# Nanobody design against a Halobacteriales BRCT domain-containing protein

A protein surface that mixes exposed hydrophobic side chains with acidic and basic ones poses a problem of placement. A binder has to cover the greasy parts without leaving the nearby charges stripped of water and short of partners. The surface here belonged to a BRCT domain-containing protein from Halobacteriales, possibly a single domain of it, and the binder was a 121-residue nanobody.

Target sequence: MGTALTDSKEKPDTRLPMTYVSHTVRSLCRDPIPDETVRLVLTFGEDASSGKIAEAVESLGGEVVRELQFDRLLVEVDQSELDAVCELDGVTAVETDAVLDQT

Starting nanobody: QVQLQESGGGLVQAGGSLRLSCAASGRGFRLNYMGWFRQAPGKEREFVAAISMSSGFTNYADSVKGRFTISRDNAKNTVYLQMNSLKPEDTAVYYCAAETTDDDGNLSDYWGQGTQVTVSS

Modelled complex:
């Protein structure tokens, strides 16, 4: 089975806004460093529960570092979990903490 | 230190439009995100809209989607909130907010003084 041509005639390109994934995050998704973590800034929509997103991050073995303004969370996850983080329900953007780095 | 200065508030009839501006000034900072919150009398402050100053990604409260548009001018360290199809329930003090990172990597949050928007029926 190469292509799953299921009954998708009601969902061509009317999808909800796509999750924005920064260039840096996309690069890490392609070449994750085994057993290393990365800090991410997750943006979530108003209908999303920050608690539910925090739970999902923790179920992936990650940690919520703190809440940020503008409906965002700073989290830390294993790089092997980046694809799963980008697919979390309610998450509308995934960026690294590059602009938040304290050094 | 960063200072935020809002402008553009005022009185407008329902169905009308206003454009708010917020300019950030100061030294030794990088703007990460800027946006708007509002507070109506007797209510808690609520999120309205935000924009990433680096990527331009925008996020809106559901109550304003399709009516309000946030935009940025990075050369002026300024964001704008275009408010269309205004309703009496949009009446509030609108606050600009910014998240910054300084040269040492420290995060700081800044707030403007607020600008009143009053929508009459």

Numbering runs sequentially along each chain and follows no antibody scheme. All structures were computed, so every effect on binding is a prediction, not a measurement. A script chose the replacements, all in the binder, and made each set on the best sequence so far, called the working design.

## The three binding loops

The starting nanobody had no reliably modelled position on the target, so its residues had no assignable contacts. The first design combined Y33I and G35S in CDR1 with G105K in CDR3. Our model estimated that these diminished binding. The variant's position was also uncertain, leaving no structural explanation.

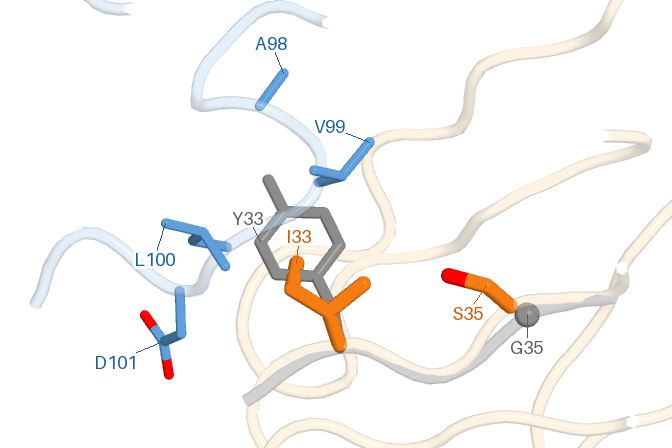
Y33I and G35S near target Ala98, Val99, Leu100 and Asp101, with the old binder overlaid on the new pose (old side chains gray, new ones orange, target residues blue). Dashes in these pictures mark polar contacts in a single prediction; a bond that most other predictions lack is treated as absent in the text.

S52D added an acid to CDR2, while L107N exchanged a hydrophobic CDR3 side chain for an amide. Against the target, this form was predicted to perform worse than the working design. Neither new residue could be placed against a partner.

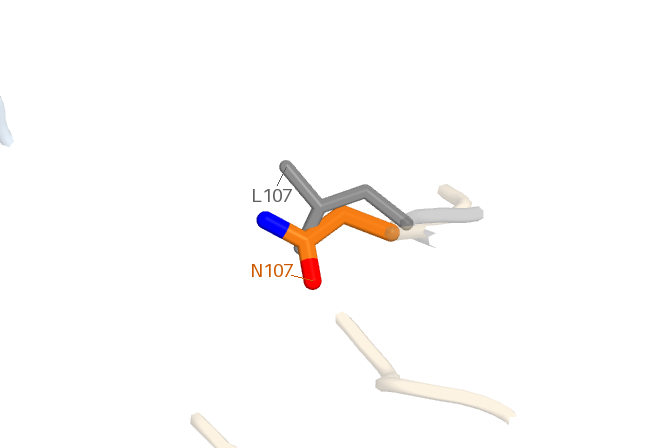
L107N, with the old binder overlaid on the new pose and no target residue near enough to draw.

G35D, S55L and D109G altered all three loops, adding an acid to CDR1, putting a leucine in CDR2 and removing an acid from CDR3. Set against the working design, the variant was a weaker predicted binder. Its docking remained unresolved.

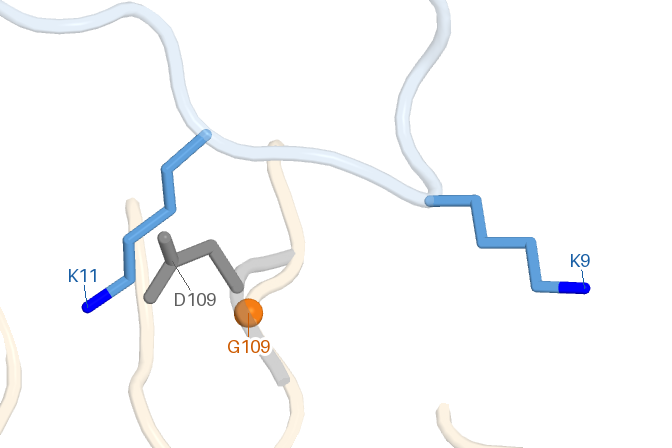
D109G near target Lys9 and Lys11, with the old binder overlaid on the new pose.

F57Y added a hydroxyl to a CDR2 ring, and E99Q and D103N turned CDR3 acids into amides. The change was expected to hurt binding. Without a dependable complex, the loss could not be traced to any one replacement.

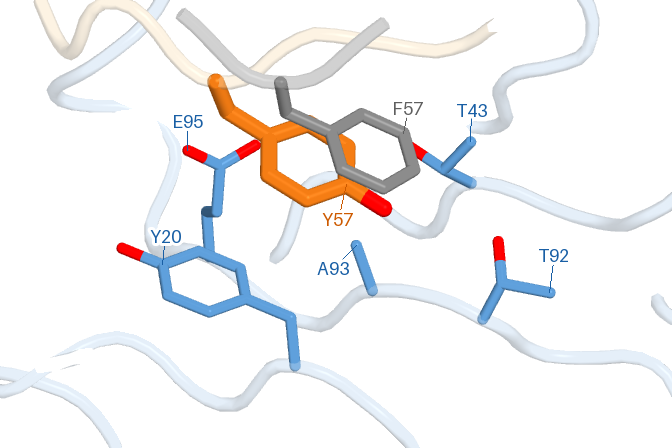
F57Y near target Tyr20, Thr43, Thr92, Ala93 and Glu95.

Y33D swapped a CDR1 ring for an acid, while E99W and T101L made CDR3 more hydrophobic. The variant's computed affinity decreased. The extra nonpolar surface did not bring a definite binding position.

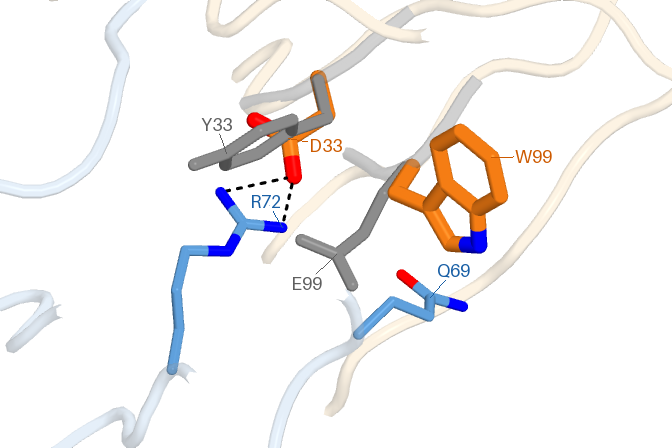
Y33D and E99W near target Gln69 and Arg72, with the old binder overlaid on the new pose.

A50L and S55H enlarged small CDR2 residues, and N106S shortened one in CDR3. Predicted binding moved downward. There were again no trustworthy contacts to interpret, and the starting sequence remained the working design.

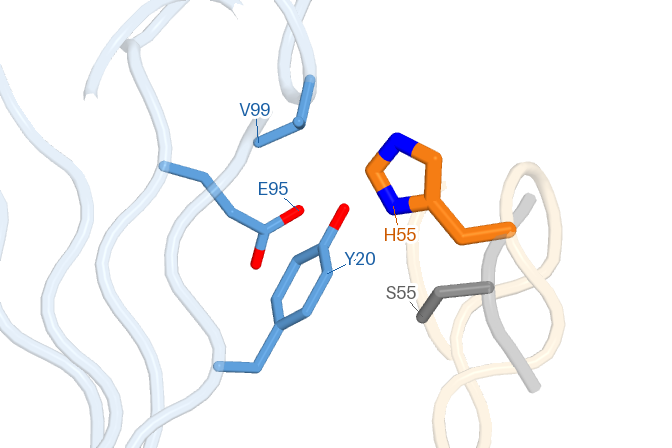
S55H near target Tyr20, Glu95 and Val99.

L107E and D109N put an acid in place of a CDR3 leucine and neutralized another acid close by. Our model estimated that the pair boosted binding, and it became the working design. The complex now had a well-defined arrangement. Binder Glu107 formed a salt bridge with target Arg66, despite lying near the like-charged target Asp97, and binder Asn109 rested against target Gln69. Moving the negative charge to where it could meet an arginine probably helped fix the loop, though the replacements were not tested separately.

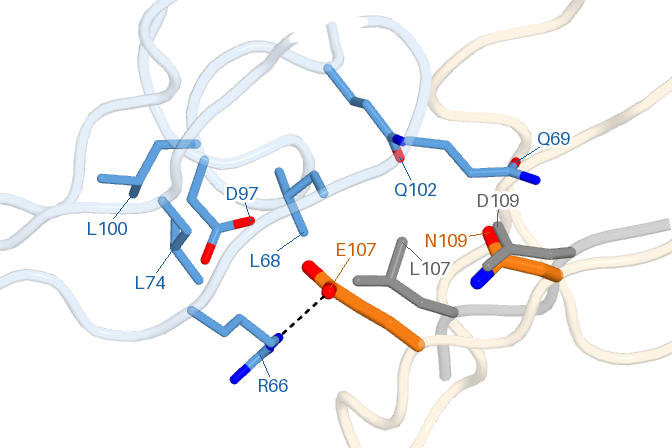
L107E and D109N among target Arg66, Leu68, Gln69, Leu74 and Asp97.

## CDR2 and the face around target Tyr20

The next design carried R30H, S55I and F57M. Binder Arg30 had hydrogen-bonded to target Gln102, and Ser55 had touched target Tyr20 while hydrogen-bonding to Glu95. Binder Phe57 had covered target Tyr20, Thr43, Thr92 and Ala93. This form was predicted to perform far worse than the working design. It could no longer be positioned with confidence, plausibly because isoleucine cannot supply serine's hydrogen bond and methionine lacks a broad, flat ring.

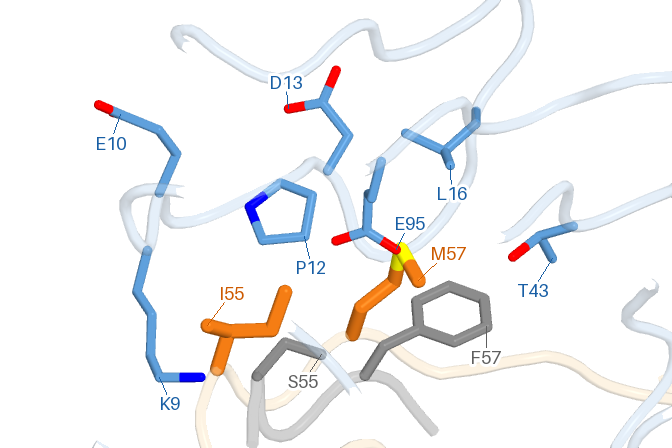
F57M and S55I, with target residues including Lys9, Pro12, Leu16, Thr43 and Glu95.

F57Y was next paired with D104Y. Binder Phe57 lay on the target Tyr20 patch, whereas Asp104 had no consistent partner. Set against the working design, the variant was a roughly equivalent predicted binder and was not kept. Binder Tyr57 still covered target Tyr20, Thr43 and Ala93, and it hydrogen-bonded to Thr92, including its backbone. Binder Tyr104 found no lasting contact. The new bonds may only have repaid the cost of taking a hydroxyl out of water.

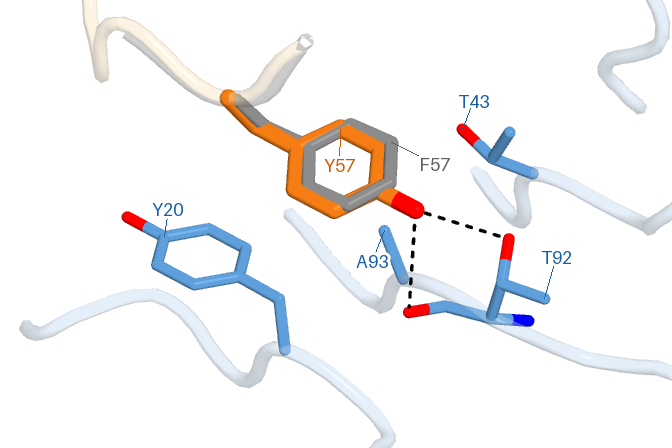
F57Y against target Tyr20, Thr43, Thr92 and Ala93.

F57L, A97S and E99T followed. Besides the Phe57 ring, they replaced binder Ala97, which touched target Phe70, and binder Glu99, which formed a salt bridge with target Arg72. The change was expected to hurt binding severely. The defined complex disappeared. Reduced coverage by leucine, a polar serine beside Phe70 and the lost charge were all possible causes.

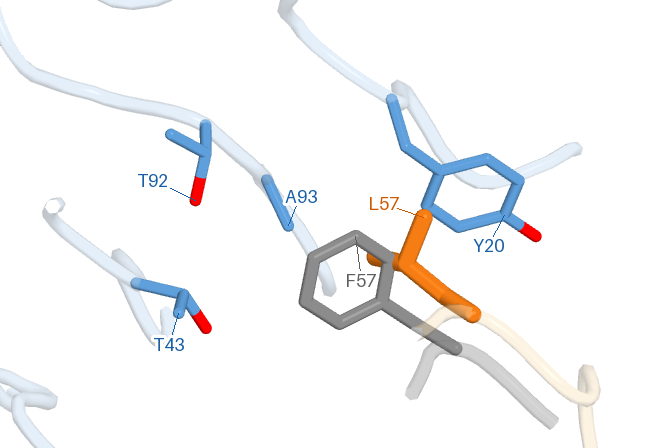
F57L near target Tyr20, Thr43, Thr92 and Ala93.

S52H and S55A replaced the binder serines that hydrogen-bonded to target Glu95, and N109T replaced the residue lying against target Gln69. The variant's computed affinity decreased sharply, and its placement became uncertain. A carboxylate at an interface needs well-positioned donors, so removing both hydroxyls was a likely contributor, though N109T could have shared the blame.

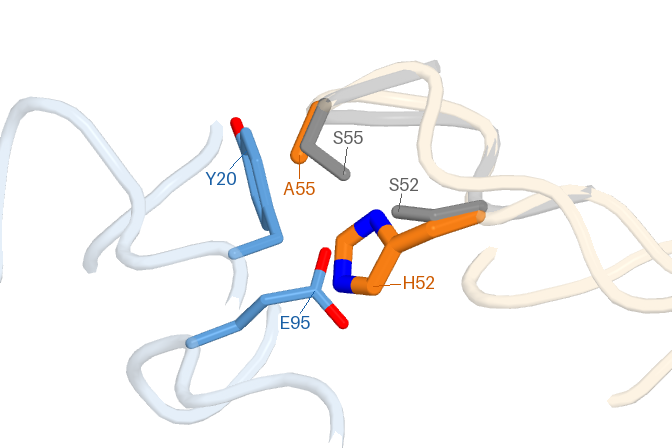
S55A and S52H near target Tyr20 and Glu95, with the variant overlaid on the earlier design's pose.

M53W, F57Y and E99D came together. Binder Met53 had no persistent contact, Phe57 sat on the target Tyr20 patch, and Glu99 paired with target Arg72. Predicted binding moved strongly upward, making this the working design. Binder Tyr57 kept most of the ring's packing and hydrogen-bonded to target Thr92. Binder Trp53 made no regular contact, and the shorter Asp99 gave up the salt bridge and only grazed target Phe70.

Elsewhere, binder Ser52 gained a hydrogen bond to target Arg72, binder Asn59 met target Thr43, and binder Arg30 traded its packing on target Gln102 for a hydrogen bond to the target Val99 backbone. Binder Tyr33 lost a hydrogen bond to target Glu95, and binder Glu107 no longer sat close to target Asp97. Since F57Y had brought no gain alongside D104Y, the benefit may have come from this wider resettling, with no single replacement shown to be responsible.

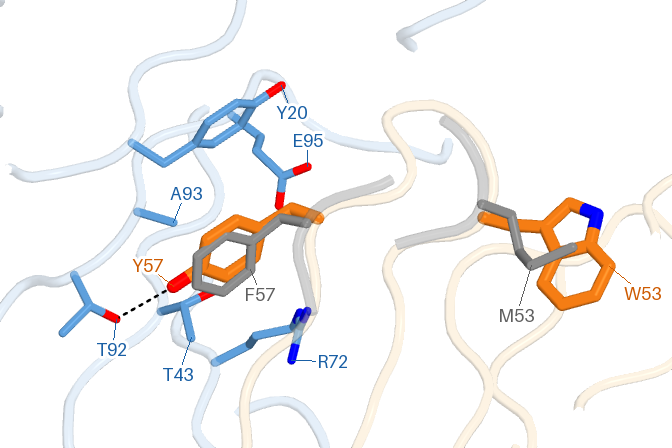
F57Y and M53W near target Tyr20, Thr43, Arg72, Thr92, Ala93 and Glu95.

Y57F, T101Y and E107W removed the hydroxyl bonded to target Thr92, enlarged a residue that brushed target Val99, and replaced the acid paired with target Arg66. Our model estimated that they greatly diminished binding. The nanobody shifted. Binder Trp107 spread over target Arg66, Leu68, Leu74 and Asp97, and Tyr101 reached target Ala98, but Phe57 retained only target Tyr20 and Ala93. The salt bridge was gone, as were the hydrogen bonds from binder Arg30 to target Val99 and binder Ser52 to target Arg72. New packing and hydrogen bonds apparently did not compensate.

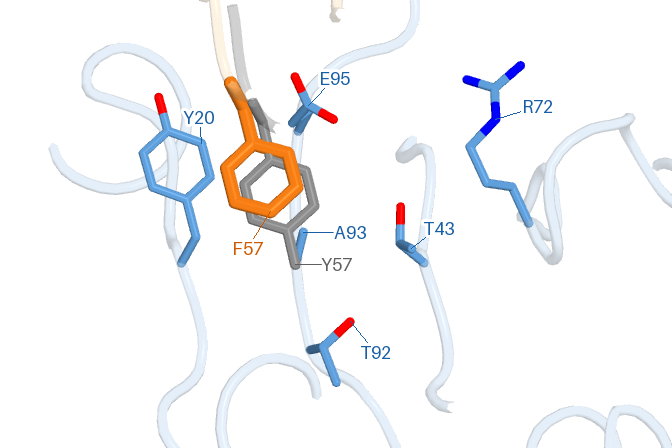
Y57F near target Tyr20, Thr43, Arg72, Thr92, Ala93 and Glu95.

## CDR1, CDR3 and the surroundings of target Phe70

Y33F and D99N were each chemically modest. Binder Tyr33 had lain against target Phe70, Arg72 and Ala98, and Asp99 had just reached Phe70. This form was predicted to perform far worse than the working design. Binder Phe33 kept target Phe70 and Arg72 but exchanged Ala98 for Leu68 and Gln69, while Asn99 skimmed Leu68. Binder Arg30 and Asn32 also lost their contacts with target Val99 and Ala98, respectively, suggesting that CDR1's hold on that loop mattered.

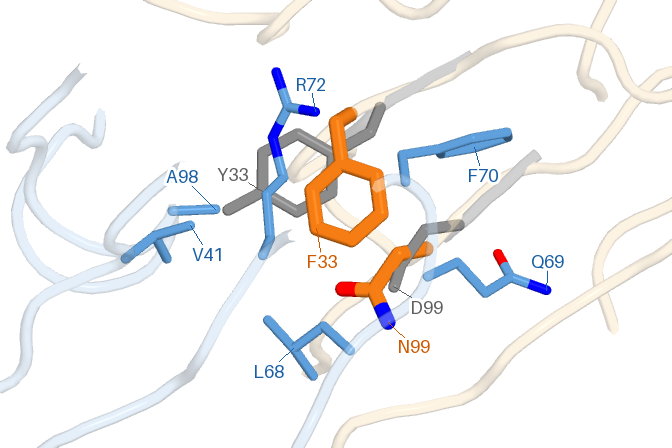
Y33F and D99N among target Leu68, Gln69, Phe70, Arg72 and Ala98.

G35K put a long, charged side chain where binder Gly35 had lightly touched target Phe70, and Y57T removed the ring from the target Tyr20 patch. Set against the working design, the variant was a much weaker predicted binder. No clear complex emerged. Lysine may have crowded Phe70, and threonine was probably too small to stand in for tyrosine.

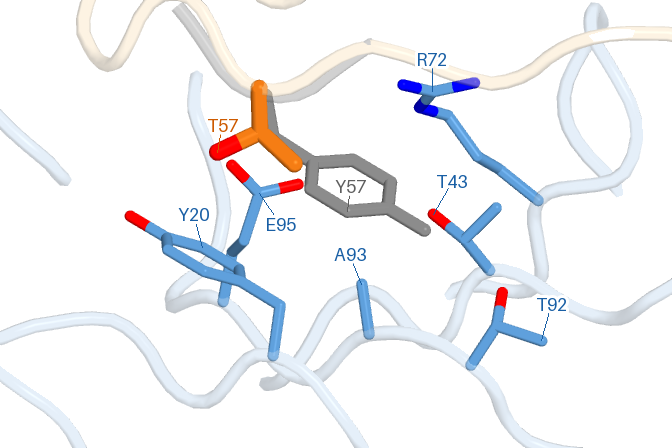
Y57T near target Tyr20, Thr43, Thr92 and Ala93, with the variant overlaid on the earlier design's pose.

D99E restored the longer acid and G105I added a branched side chain, at positions that had only brushed target Phe70 and Val99, respectively. The change was expected to hurt binding badly. In a shifted complex, binder Glu99 met target Leu68 and Gln69 without regaining Arg72, and Ile105 had no stable partner. Despite new backbone hydrogen bonds elsewhere, binder Glu107 lost its salt bridge, Arg30 its hydrogen bond and Asn32 its packing. Either the longer acid or the loss of glycine's flexibility could have reshaped CDR3.

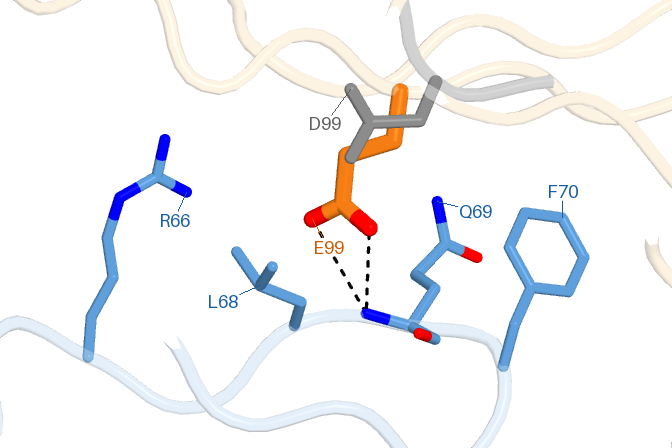
D99E near target Arg66, Leu68, Gln69 and Phe70.

N32V and T101Y replaced binder Asn32, which sat against target Ala98, and binder Thr101, at the fringe of target Val99. The variant's computed affinity decreased steeply, and its contacts could not be resolved. Both designs containing Tyr101 had fared poorly, hinting at limited room, but each carried other replacements.

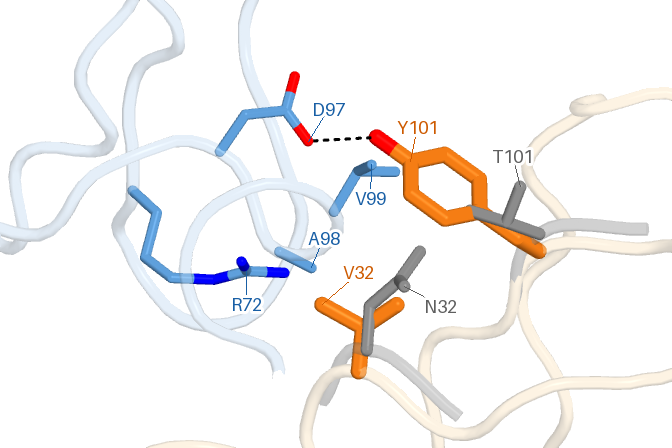
T101Y and N32V near target Arg72, Asp97, Ala98 and Val99.

N32H and D99Y put rings at the binder positions beside target Ala98 and Phe70. They came with N59G, which removed a side chain that touched target Thr43 and hydrogen-bonded to Arg72. Predicted binding moved far downward, with no settled docking. Crowding and the loss of an Arg72 partner were both plausible reasons.

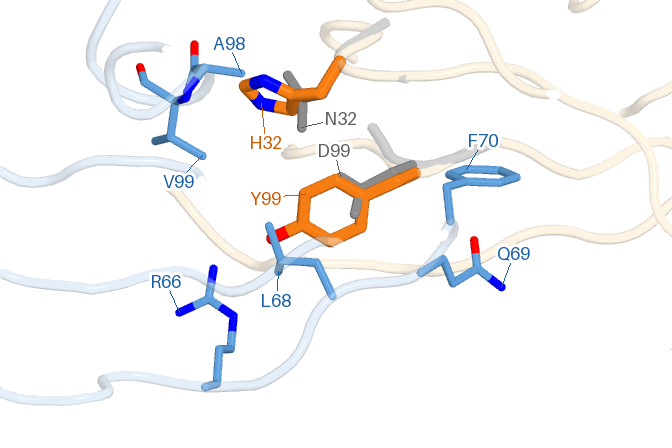
D99Y and N32H near target Leu68, Gln69, Phe70, Ala98 and Val99, with the variant overlaid on the earlier design's pose.

E107L and N109D returned both positions to their starting residues. Binder Glu107 had paired with target Arg66 and touched Val99, and Asn109 had rested on target Gln69. Our model estimated that the reversal greatly diminished binding. The complex again became undefined, supporting the importance of this pair even with the later replacements present.

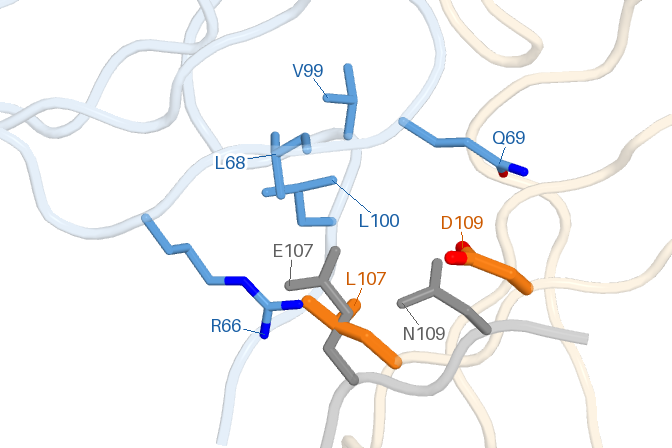
E107L and N109D near target Arg66, Leu68, Gln69, Val99 and Leu100.

## The whole interface

The best design overall carried M53W, F57Y, E99D, L107E and D109N. It was predicted to bind far better than the starting nanobody, through a confidently modelled interface.

Final nanobody: QVQLQESGGGLVQAGGSLRLSCAASGRGFRLNYMGWFRQAPGKEREFVAAISWSSGYTNYADSVKGRFTISRDNAKNTVYLQMNSLKPEDTAVYYCAADTTDDDGNESNYWGQGTQVTVSS

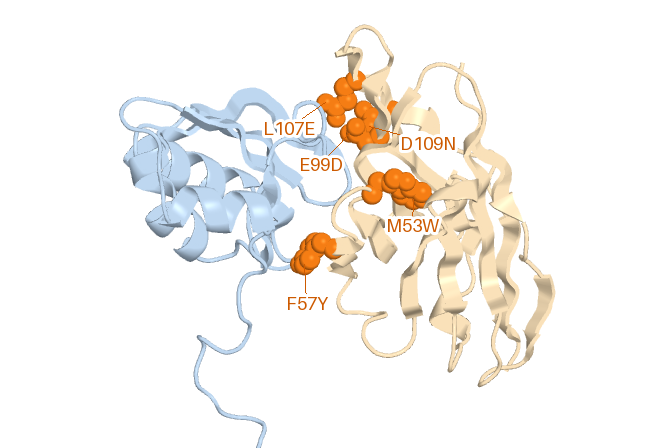
The final complex, with the target pale blue, the binder pale orange and side chains that differ from the start as orange spheres.

## What the target wants from a binder

The predictions favored nonpolar cover for target Phe70, supplied by binder Tyr33, framework Phe37 and Phe47, and the small Ala50 and Ala97. On the patch formed by target Tyr20, Thr43, Thr92 and Ala93, they favored an aromatic ring at binder position 57, with tyrosine in the best design.

The surrounding charges were best matched by binder Glu107 opposite target Arg66, together with neutral Asn109 at target Gln69, and by small polar groups in CDR2. Binder Ser52 and Ser55 served target Glu95, while Ser52 and Asn59 served target Arg72. Binder Arg30, Asn32 and Tyr33 held the target's Ala98 and Val99 loop. Binder Trp53 and Asp99 belonged to the best combination, but their contacts did not explain their value. Framework Asp62 lay near the like-charged target Glu46 and Asp47, a possible weakness that went untested.

Although replacements were always tested in groups, the predictions argued against nonaromatic residues at binder position 57, losing the CDR2 serines, replacing Glu107 with a hydrophobic residue, and adding bulk at positions 35, 99, 101 or 105.